The target is bacterioferritin: MRSHPRVTGFLAQALNHEYSAVQQYLTQASLCTLWGLEDWAEGFRHEAREELGHADLLSQRLLLAGMAPGAGSLRPPRPGRDLEEMLCHDTDLEQAAVELYAEAAAMSTRLRDHEAAALFARLHADEEEHLRHLQELRAALAARR

The starting minibinder: MKGIKFDFSGLRSKADVDKLVSDAWKAFLRSLKREGKAGSKRLKRRKIYFLRALRRLLHAQFD

The two are predicted to dock like this:
């Protein structure tokens, strides 16, 4: 199936975002290991694997559209100096993902690319749940003080 | 995103922390059922990682 260039543009943009998230979360996991925070490190590795799964779905869709998947230049990670800052930067990253997937789903629907729209809506829902998770973590850290 | 609040001021032991975490897990499962998401392995796994990290964080206050 051929996809509209605007849809494939969103797929490529999203792929870049997902790989950038993987890089950030793995950096945070490594920092947490260095700091002796192994439960946090495992959590960040889990989130990196979740985002890698998103990248896999986007790559498959790009290949079906006849395009070579490529992330392009990734943004440098913003891991943060401590857990609170880590979660703050992650919240910013995931908010951007939520906005991107909402736009991509809406555009795909207008262009009658219902398979892409369904994918973007699914990823949008996943990122909204990730934001909720981040808020829980931030609130728990704040309450501990 | 705002509106989630935790109150840990009544915790006096590791056992109190374990009860709090257990109660949070049960409340989460009820929430999933209300939303029609009781079968979501992804959401459950994410919550487990959160609760494990929380449990260890709070346990440290009683070492």
């Amino acid at each position: 199936m051929r996809s509209h260039p605007r849809v494939t543009g969103f797929l490529a943009q999203a792929l870049n975002h997902e790989y950038s998230a993987v890089q950030q979360y793995l950096t945070q996991a490594s920092l947490c290991t260095l700091w002796g925070l192994e439960d946090w490190a495992e959590g960040f590795r889990h989130e990196a694997r979740e985002e890698l799964g998103h990248a896999d779905l986007l790559s498959q869709r790009l290949l079906l559209a006849g395009m070579a998947p490529g992330a392009g230049s990734l943004r440098p990670p913003r891991p943060g100096r401590d857990l609170e800052e880590m979660l703050c930067h992650d919240t910013d990253l995931e908010q951007a993902a939520v906005e991107l997937y909402a736009e991509a789903a809406a555009m795909s629907t207008r262009l009658r690319d219902h398979e892409a729209a369904a994918l973007f809506a699914r990823l949008h829902a996943d990122e909204e749940e990730h934001l909720r998770h981040l808020q829980e973590l931030r609130a728990a850290l704040a309450a501990r003080r | 995103m705002k509106g989630i609040k935790f109150d840990f001021s009544g915790l006096r032991s590791k056992a109190d922390v374990d009860k709090l975490v257990s109660d949070a897990w049960k409340a989460f499962l009820r929430s999933l059922k209300r939303e029609g998401k009781a079968g979501s392995k992804r959401l459950k796994r994410r919550k487990i990682y959160f609760l494990r990290a929380l449990r260890r964080l709070l346990h440290a206050q009683f070492d």

All structures and binding effects described here are computed predictions, not measurements.

Is the binder mutation Leu43Lys likely to hurt the interaction with the target? Yes, it is predicted to hurt badly. Leu43, in the binder's second helix, rests against the target's Glu129. Lysine could in principle pair with that acid, but the variant has no reliable pose, so the cause is unclear. The starting design remains the current lead.

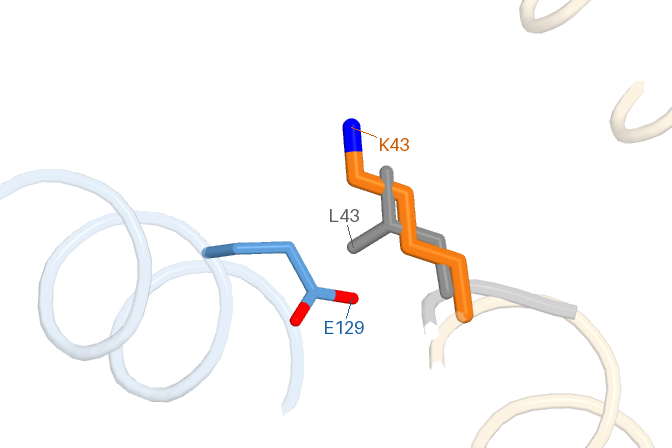
Leu43Lys beside target Glu129, with the old side chain in gray, the new one in orange and the target's residues in blue. Dashes in these pictures mark polar contacts in a single prediction; the discussion ignores those that don't recur across predictions.

Does Phe50Val improve the binder's affinity? No, predicted affinity drops sharply. The Phe50 ring extends from the second helix across the target's His133, Glu136, Leu137 and Ala140. Valine is probably too small to cover this patch, although the variant cannot be placed with confidence.

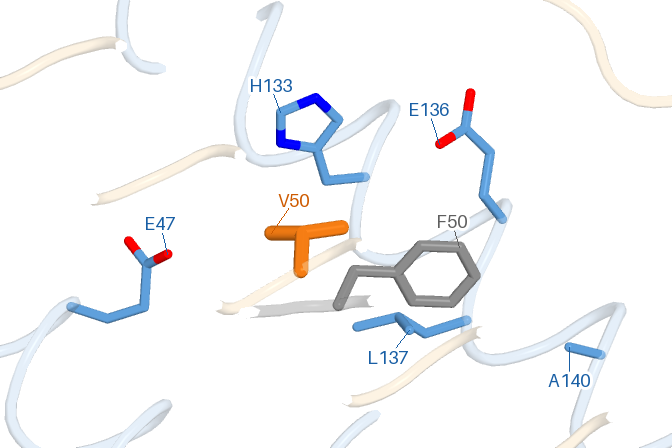
Phe50Val with target His133, Glu136, Leu137 and Ala140.

Is Leu57Phe harmful or helpful to the complex? Very harmful, by prediction. Leu57, late in the second helix, lies against the target's Arg144. A rigid ring may fit poorly in the space leucine occupies, but no dependable pose emerges to show this.

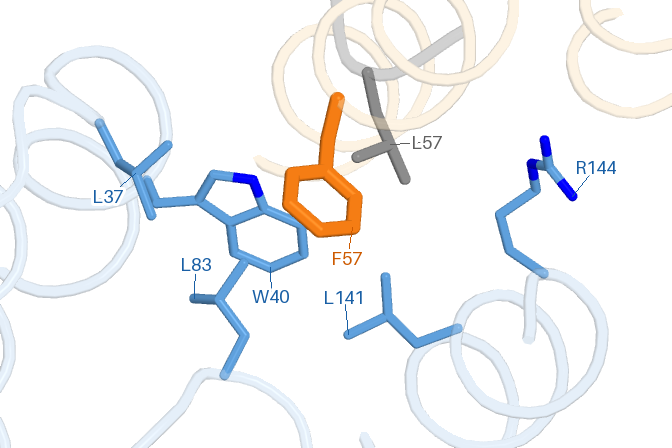
Leu57Phe with target Trp40, Leu141 and Arg144.

Are Phe50Ile and Ala53Asp together likely to hurt the interaction? Yes, the predicted loss is large, and the binder's placement becomes uncertain. The pair removes the ring at position 50 and puts a negative charge where Ala53 touches the target's Asp39 and Trp40. Lost packing and charge repulsion are both plausible, and this round cannot separate them.

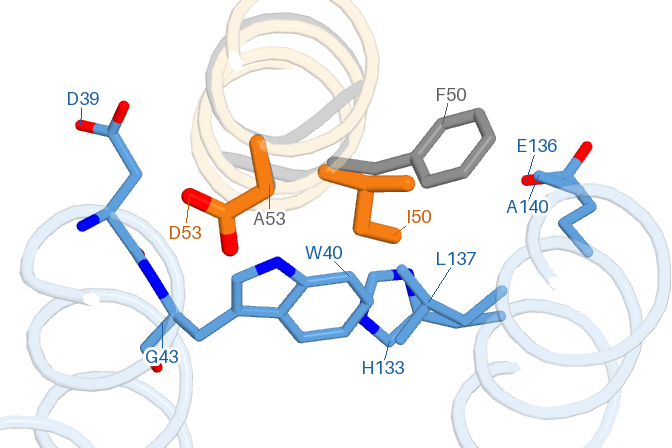
Phe50Ile and Ala53Asp laid onto the earlier pose, with target Asp39, Trp40, His133 and Leu137.

Could you tell me whether Arg56Ser improves affinity? Yes, predicted affinity improves greatly. Arg56, in the second helix, forms a salt bridge with the target's Asp39, whereas serine simply sits against it. Elsewhere, binder Arg46 gains contact with target His46 and a hydrogen bond to the target's Asp126 backbone. In the binder's opening loop, Phe8 reaches target Ala139 while Ile4 and Phe6 lose some contacts. The smaller side chain may let the binder settle better, and this variant becomes the current lead.

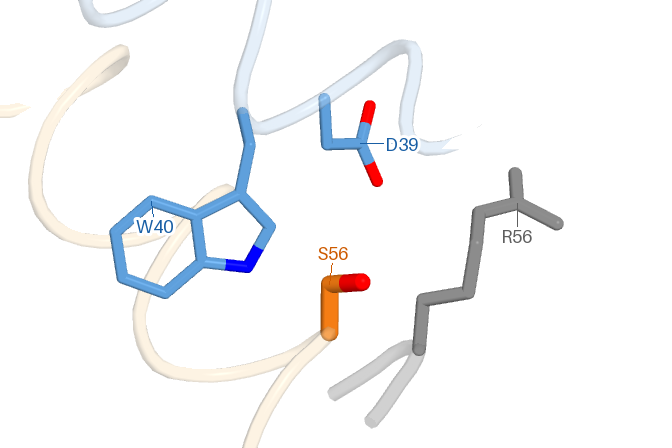
Arg56Ser with target Asp39 and Trp40.

With Ser56 in place, is Leu57Phe harmful or helpful? Again very harmful in the model. In the current lead, Leu57 nestles among the target's Trp40, Ala140, Leu141 and Arg144. Phenylalanine keeps the others but loses Ala140, as does binder Leu58, suggesting that the ring props this end of the helix away.

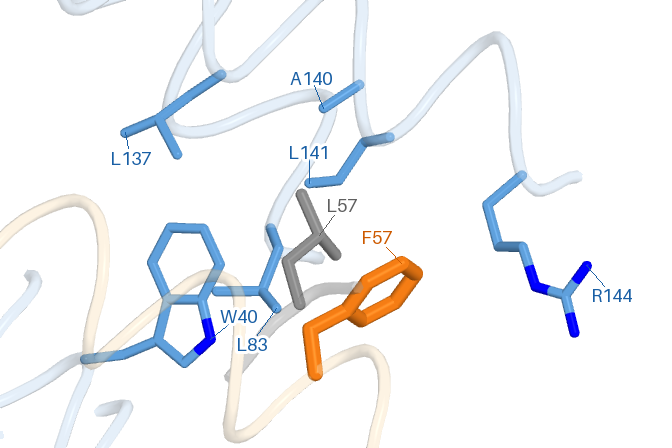
Leu57Phe with target Trp40, Ala140, Leu141 and Arg144.

Would Phe6His with Arg46Tyr hurt the interaction? Yes, it is predicted to suffer severely, and no trustworthy pose results. In the current lead, Phe6 touches the target's Glu136, while Arg46 forms a salt bridge with target Glu47, bonds to the Asp126 backbone and lies against His46 and His130. Tyrosine cannot supply that charge, but either mutation could be responsible.

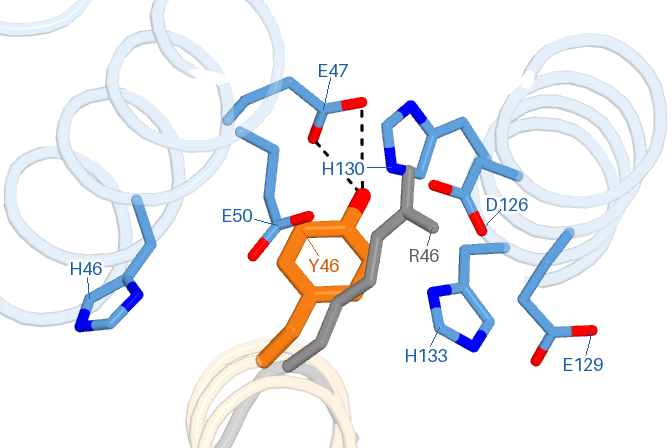
Arg46Tyr with target His46, Glu47, Asp126 and His130.

Does Arg46Lys improve affinity for the target? No, computed affinity falls steeply. Lysine retains the target's Glu47 and His130 but loses His46 and the Asp126 backbone bond. New contacts from binder Ala53 and Leu57 to target Leu137 do not make up the difference. Charge alone seems unable to replace arginine's branched, hydrogen-bonding tip.

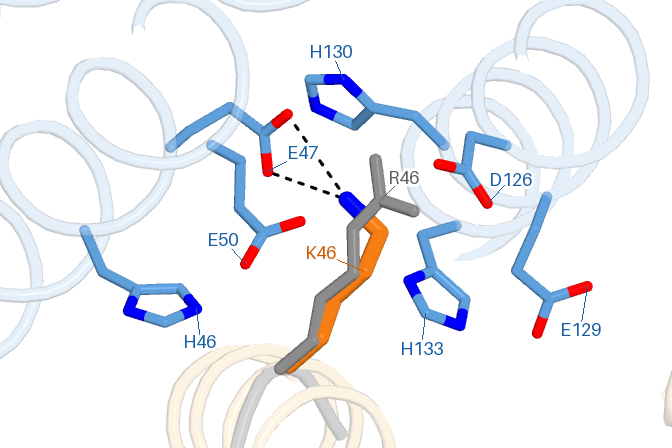
Arg46Lys with target His46, Glu47, Asp126 and His130.

Is Phe6Leu with Arg46Ser harmful or helpful? Neither; the prediction is roughly neutral, and the current lead stays. Ser46 gives up the target's Glu47, Asp126 and His130 but forms a hydrogen bond to its His46. Leu6 still touches target Glu136 and adds a backbone hydrogen bond to it. These new bonds may offset the losses.

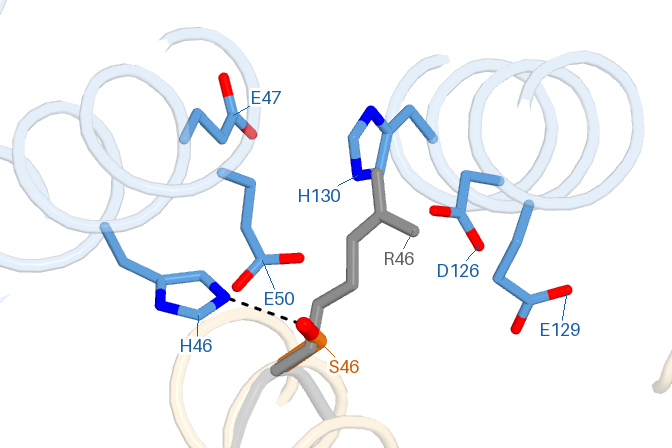
Arg46Ser with target His46, Glu47, Asp126 and His130.

Is Arg46Ser with Lys47Arg likely to hurt the interaction? Yes, the modelled loss is large. In the current lead, Lys47 forms a salt bridge with the target's Glu129 and a hydrogen bond with its His133. The variant adopts a different pose, where Arg47 pairs with target Asp56 and Ser46 only grazes target Gln60 and Leu63. Changing both neighbors may leave the helix poorly anchored.

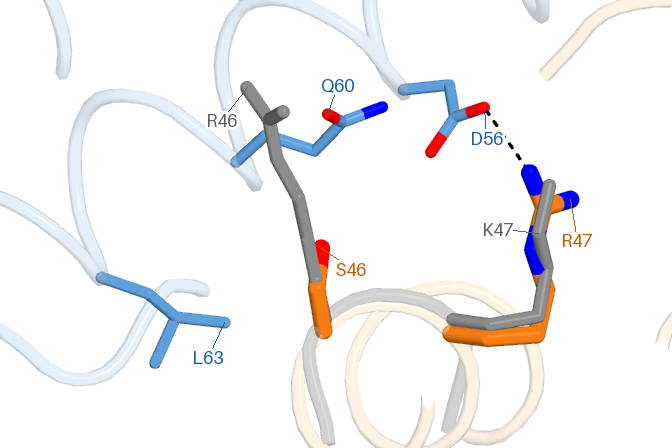
Arg46Ser and Lys47Arg with target Asp56, Gln60 and Leu63, the old binder laid onto the new pose.

Does Arg46Ser alone improve affinity? No, predicted affinity drops heavily. The binder again shifts, trading arginine's network for faint contact with the target's Ser59, Gln60 and Leu63. Lys47Arg is therefore not needed for such a loss, while Phe6Leu appears to compensate for serine in the earlier neutral pair.

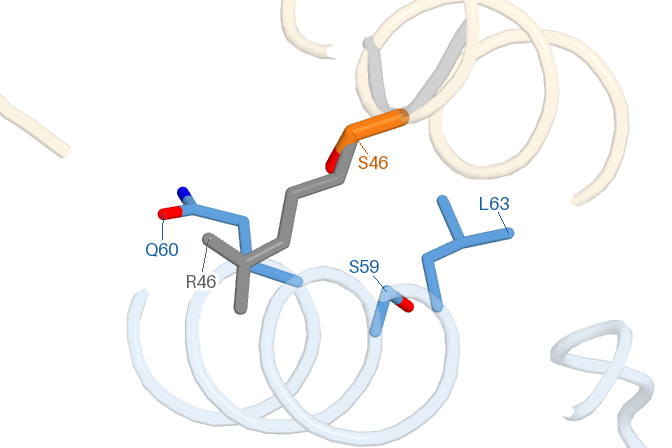
Arg46Ser with target Ser59, Gln60 and Leu63, the old binder laid onto the new pose.

Is Ala53Met harmful or helpful to the complex? Helpful, by prediction. Alanine touches only the target's Trp40. Methionine keeps that contact, adds a backbone hydrogen bond to it and reaches target Gly43, Phe44 and Leu137. Its flexible, nonpolar chain probably fills space that alanine leaves empty. Met53 joins Ser56 in the current lead.

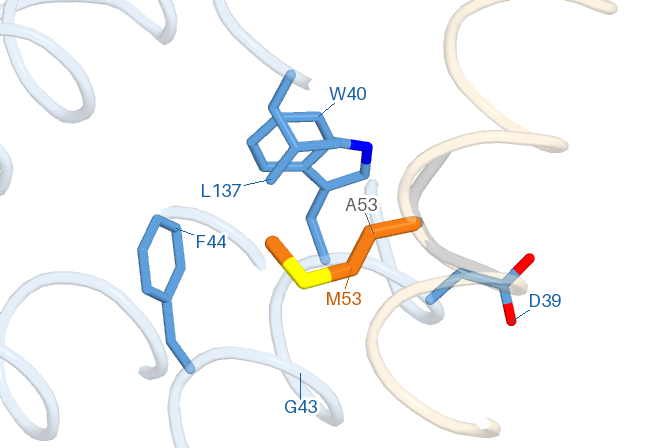
Ala53Met with target Trp40, Gly43, Phe44 and Leu137.

Could you let me know whether Ser31Gln is likely to hurt the interaction? No, it is expected to stay about the same. Position 31 lies in the binder's first helix, where neither side chain makes lasting contact with the target. Binder Arg46 loses touch with target His130 at no evident cost. The mutation is not carried forward.

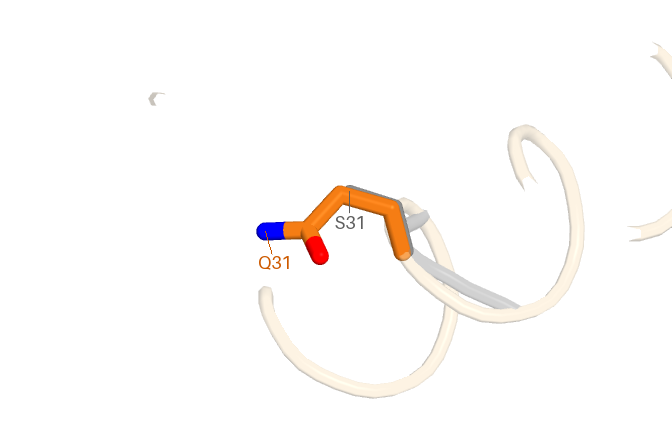
Ser31Gln, with no target residue near enough to draw.

Does Leu54Gln improve the binder's affinity? No, modelled affinity drops, and leucine stays. This second-helix residue exchanges nonpolar contact with the target's Leu137 for a hydrogen bond to its Glu136. Binder Phe6 gains target Gln135 and Ala139, but binder Arg46 loses target His130, and binder Lys47 loses its salt bridge. The new polar bond probably does not repay the lost packing.

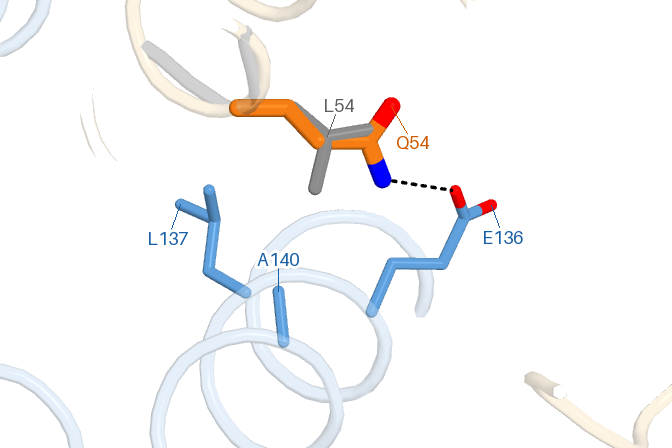
Leu54Gln with target Glu136, Leu137 and Ala140.

Are Phe8Tyr and Lys47Phe together harmful or helpful? Helpful, in the prediction, and both enter the current lead. Tyr8 keeps the loop's contacts with the target's Ala139, Ala140 and Ala143 and adds a hydrogen bond to its Glu136. Phe47 gives up lysine's polar bonds and merely brushes target Glu129 and His133, which binder Met1 now engages. Binder Arg46 loses contact with target Glu50. Neither mutation is tried alone, so the credit belongs to the pair.

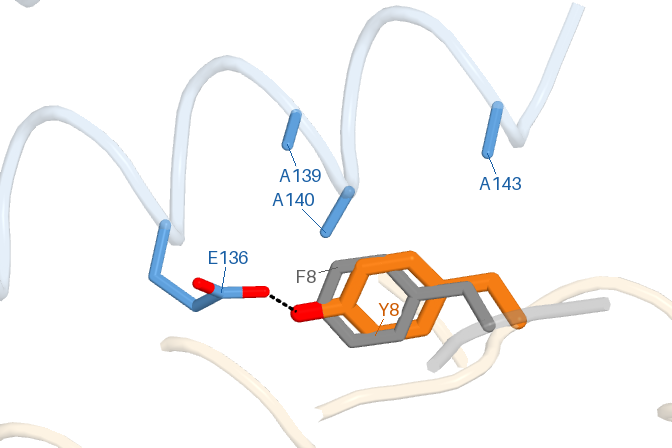
Phe8Tyr with target Glu136, Ala139, Ala140 and Ala143.

Is Gln61Glu likely to hurt the interaction? No, it is predicted to hold about steady, and the current lead is unchanged. Near the end of the second helix, simple contact with the target's Arg144 becomes a salt bridge, and binder Arg46 regains target Glu50. The charged pair may gain little because both partners also interact well with water.

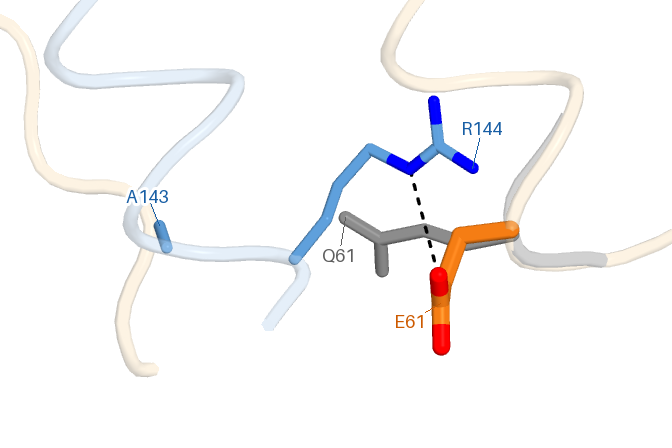
Gln61Glu with target Ala143 and Arg144.

The best design overall carries Phe8Tyr, Lys47Phe, Ala53Met and Arg56Ser. Its modelled interface is confident, and it is predicted to bind far better than the start.

Its sequence: MKGIKFDYSGLRSKADVDKLVSDAWKAFLRSLKREGKAGSKRLKRRFIYFLRMLRSLLHAQFD

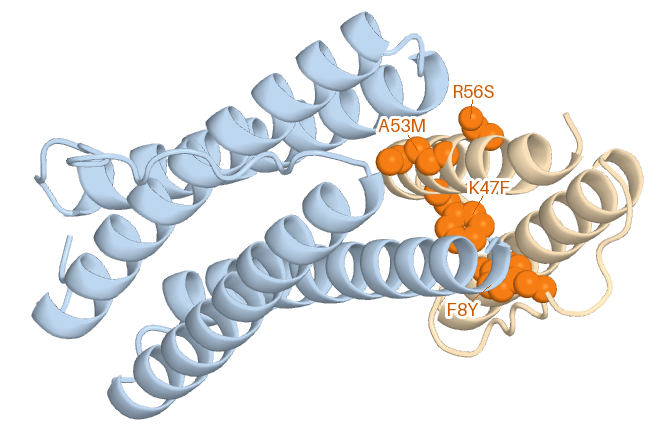
The final complex, with the target in pale blue, the binder in pale orange and the side chains that differ from the start as orange spheres.

Against this target, the predictions favor a helix with well-fitted nonpolar side chains: aromatic Phe50 over the target's His133, Glu136 and Leu137, flexible Met53 against its Trp40 and Phe44, Leu54 on its Leu137, and Leu57 among its Trp40, Ala140, Leu141 and Arg144. Beside this patch, binder Arg42 and Arg46 meet the target's acidic Glu47, Glu50 and Asp126. Small serine is preferred to arginine at binder position 56, and the loop's Tyr8, bonded to target Glu136, is favored in combination with Phe47.

In the binder, the predictions argue against lysine at 43, valine at 50, glutamine at 54, phenylalanine at 57 and the pairing of Ile50 with Asp53. Replacing Arg46 is tolerated only when serine comes with Phe6Leu. A salt bridge is no guarantee of better predicted binding here, and side-chain fit appears to matter at least as much as charge.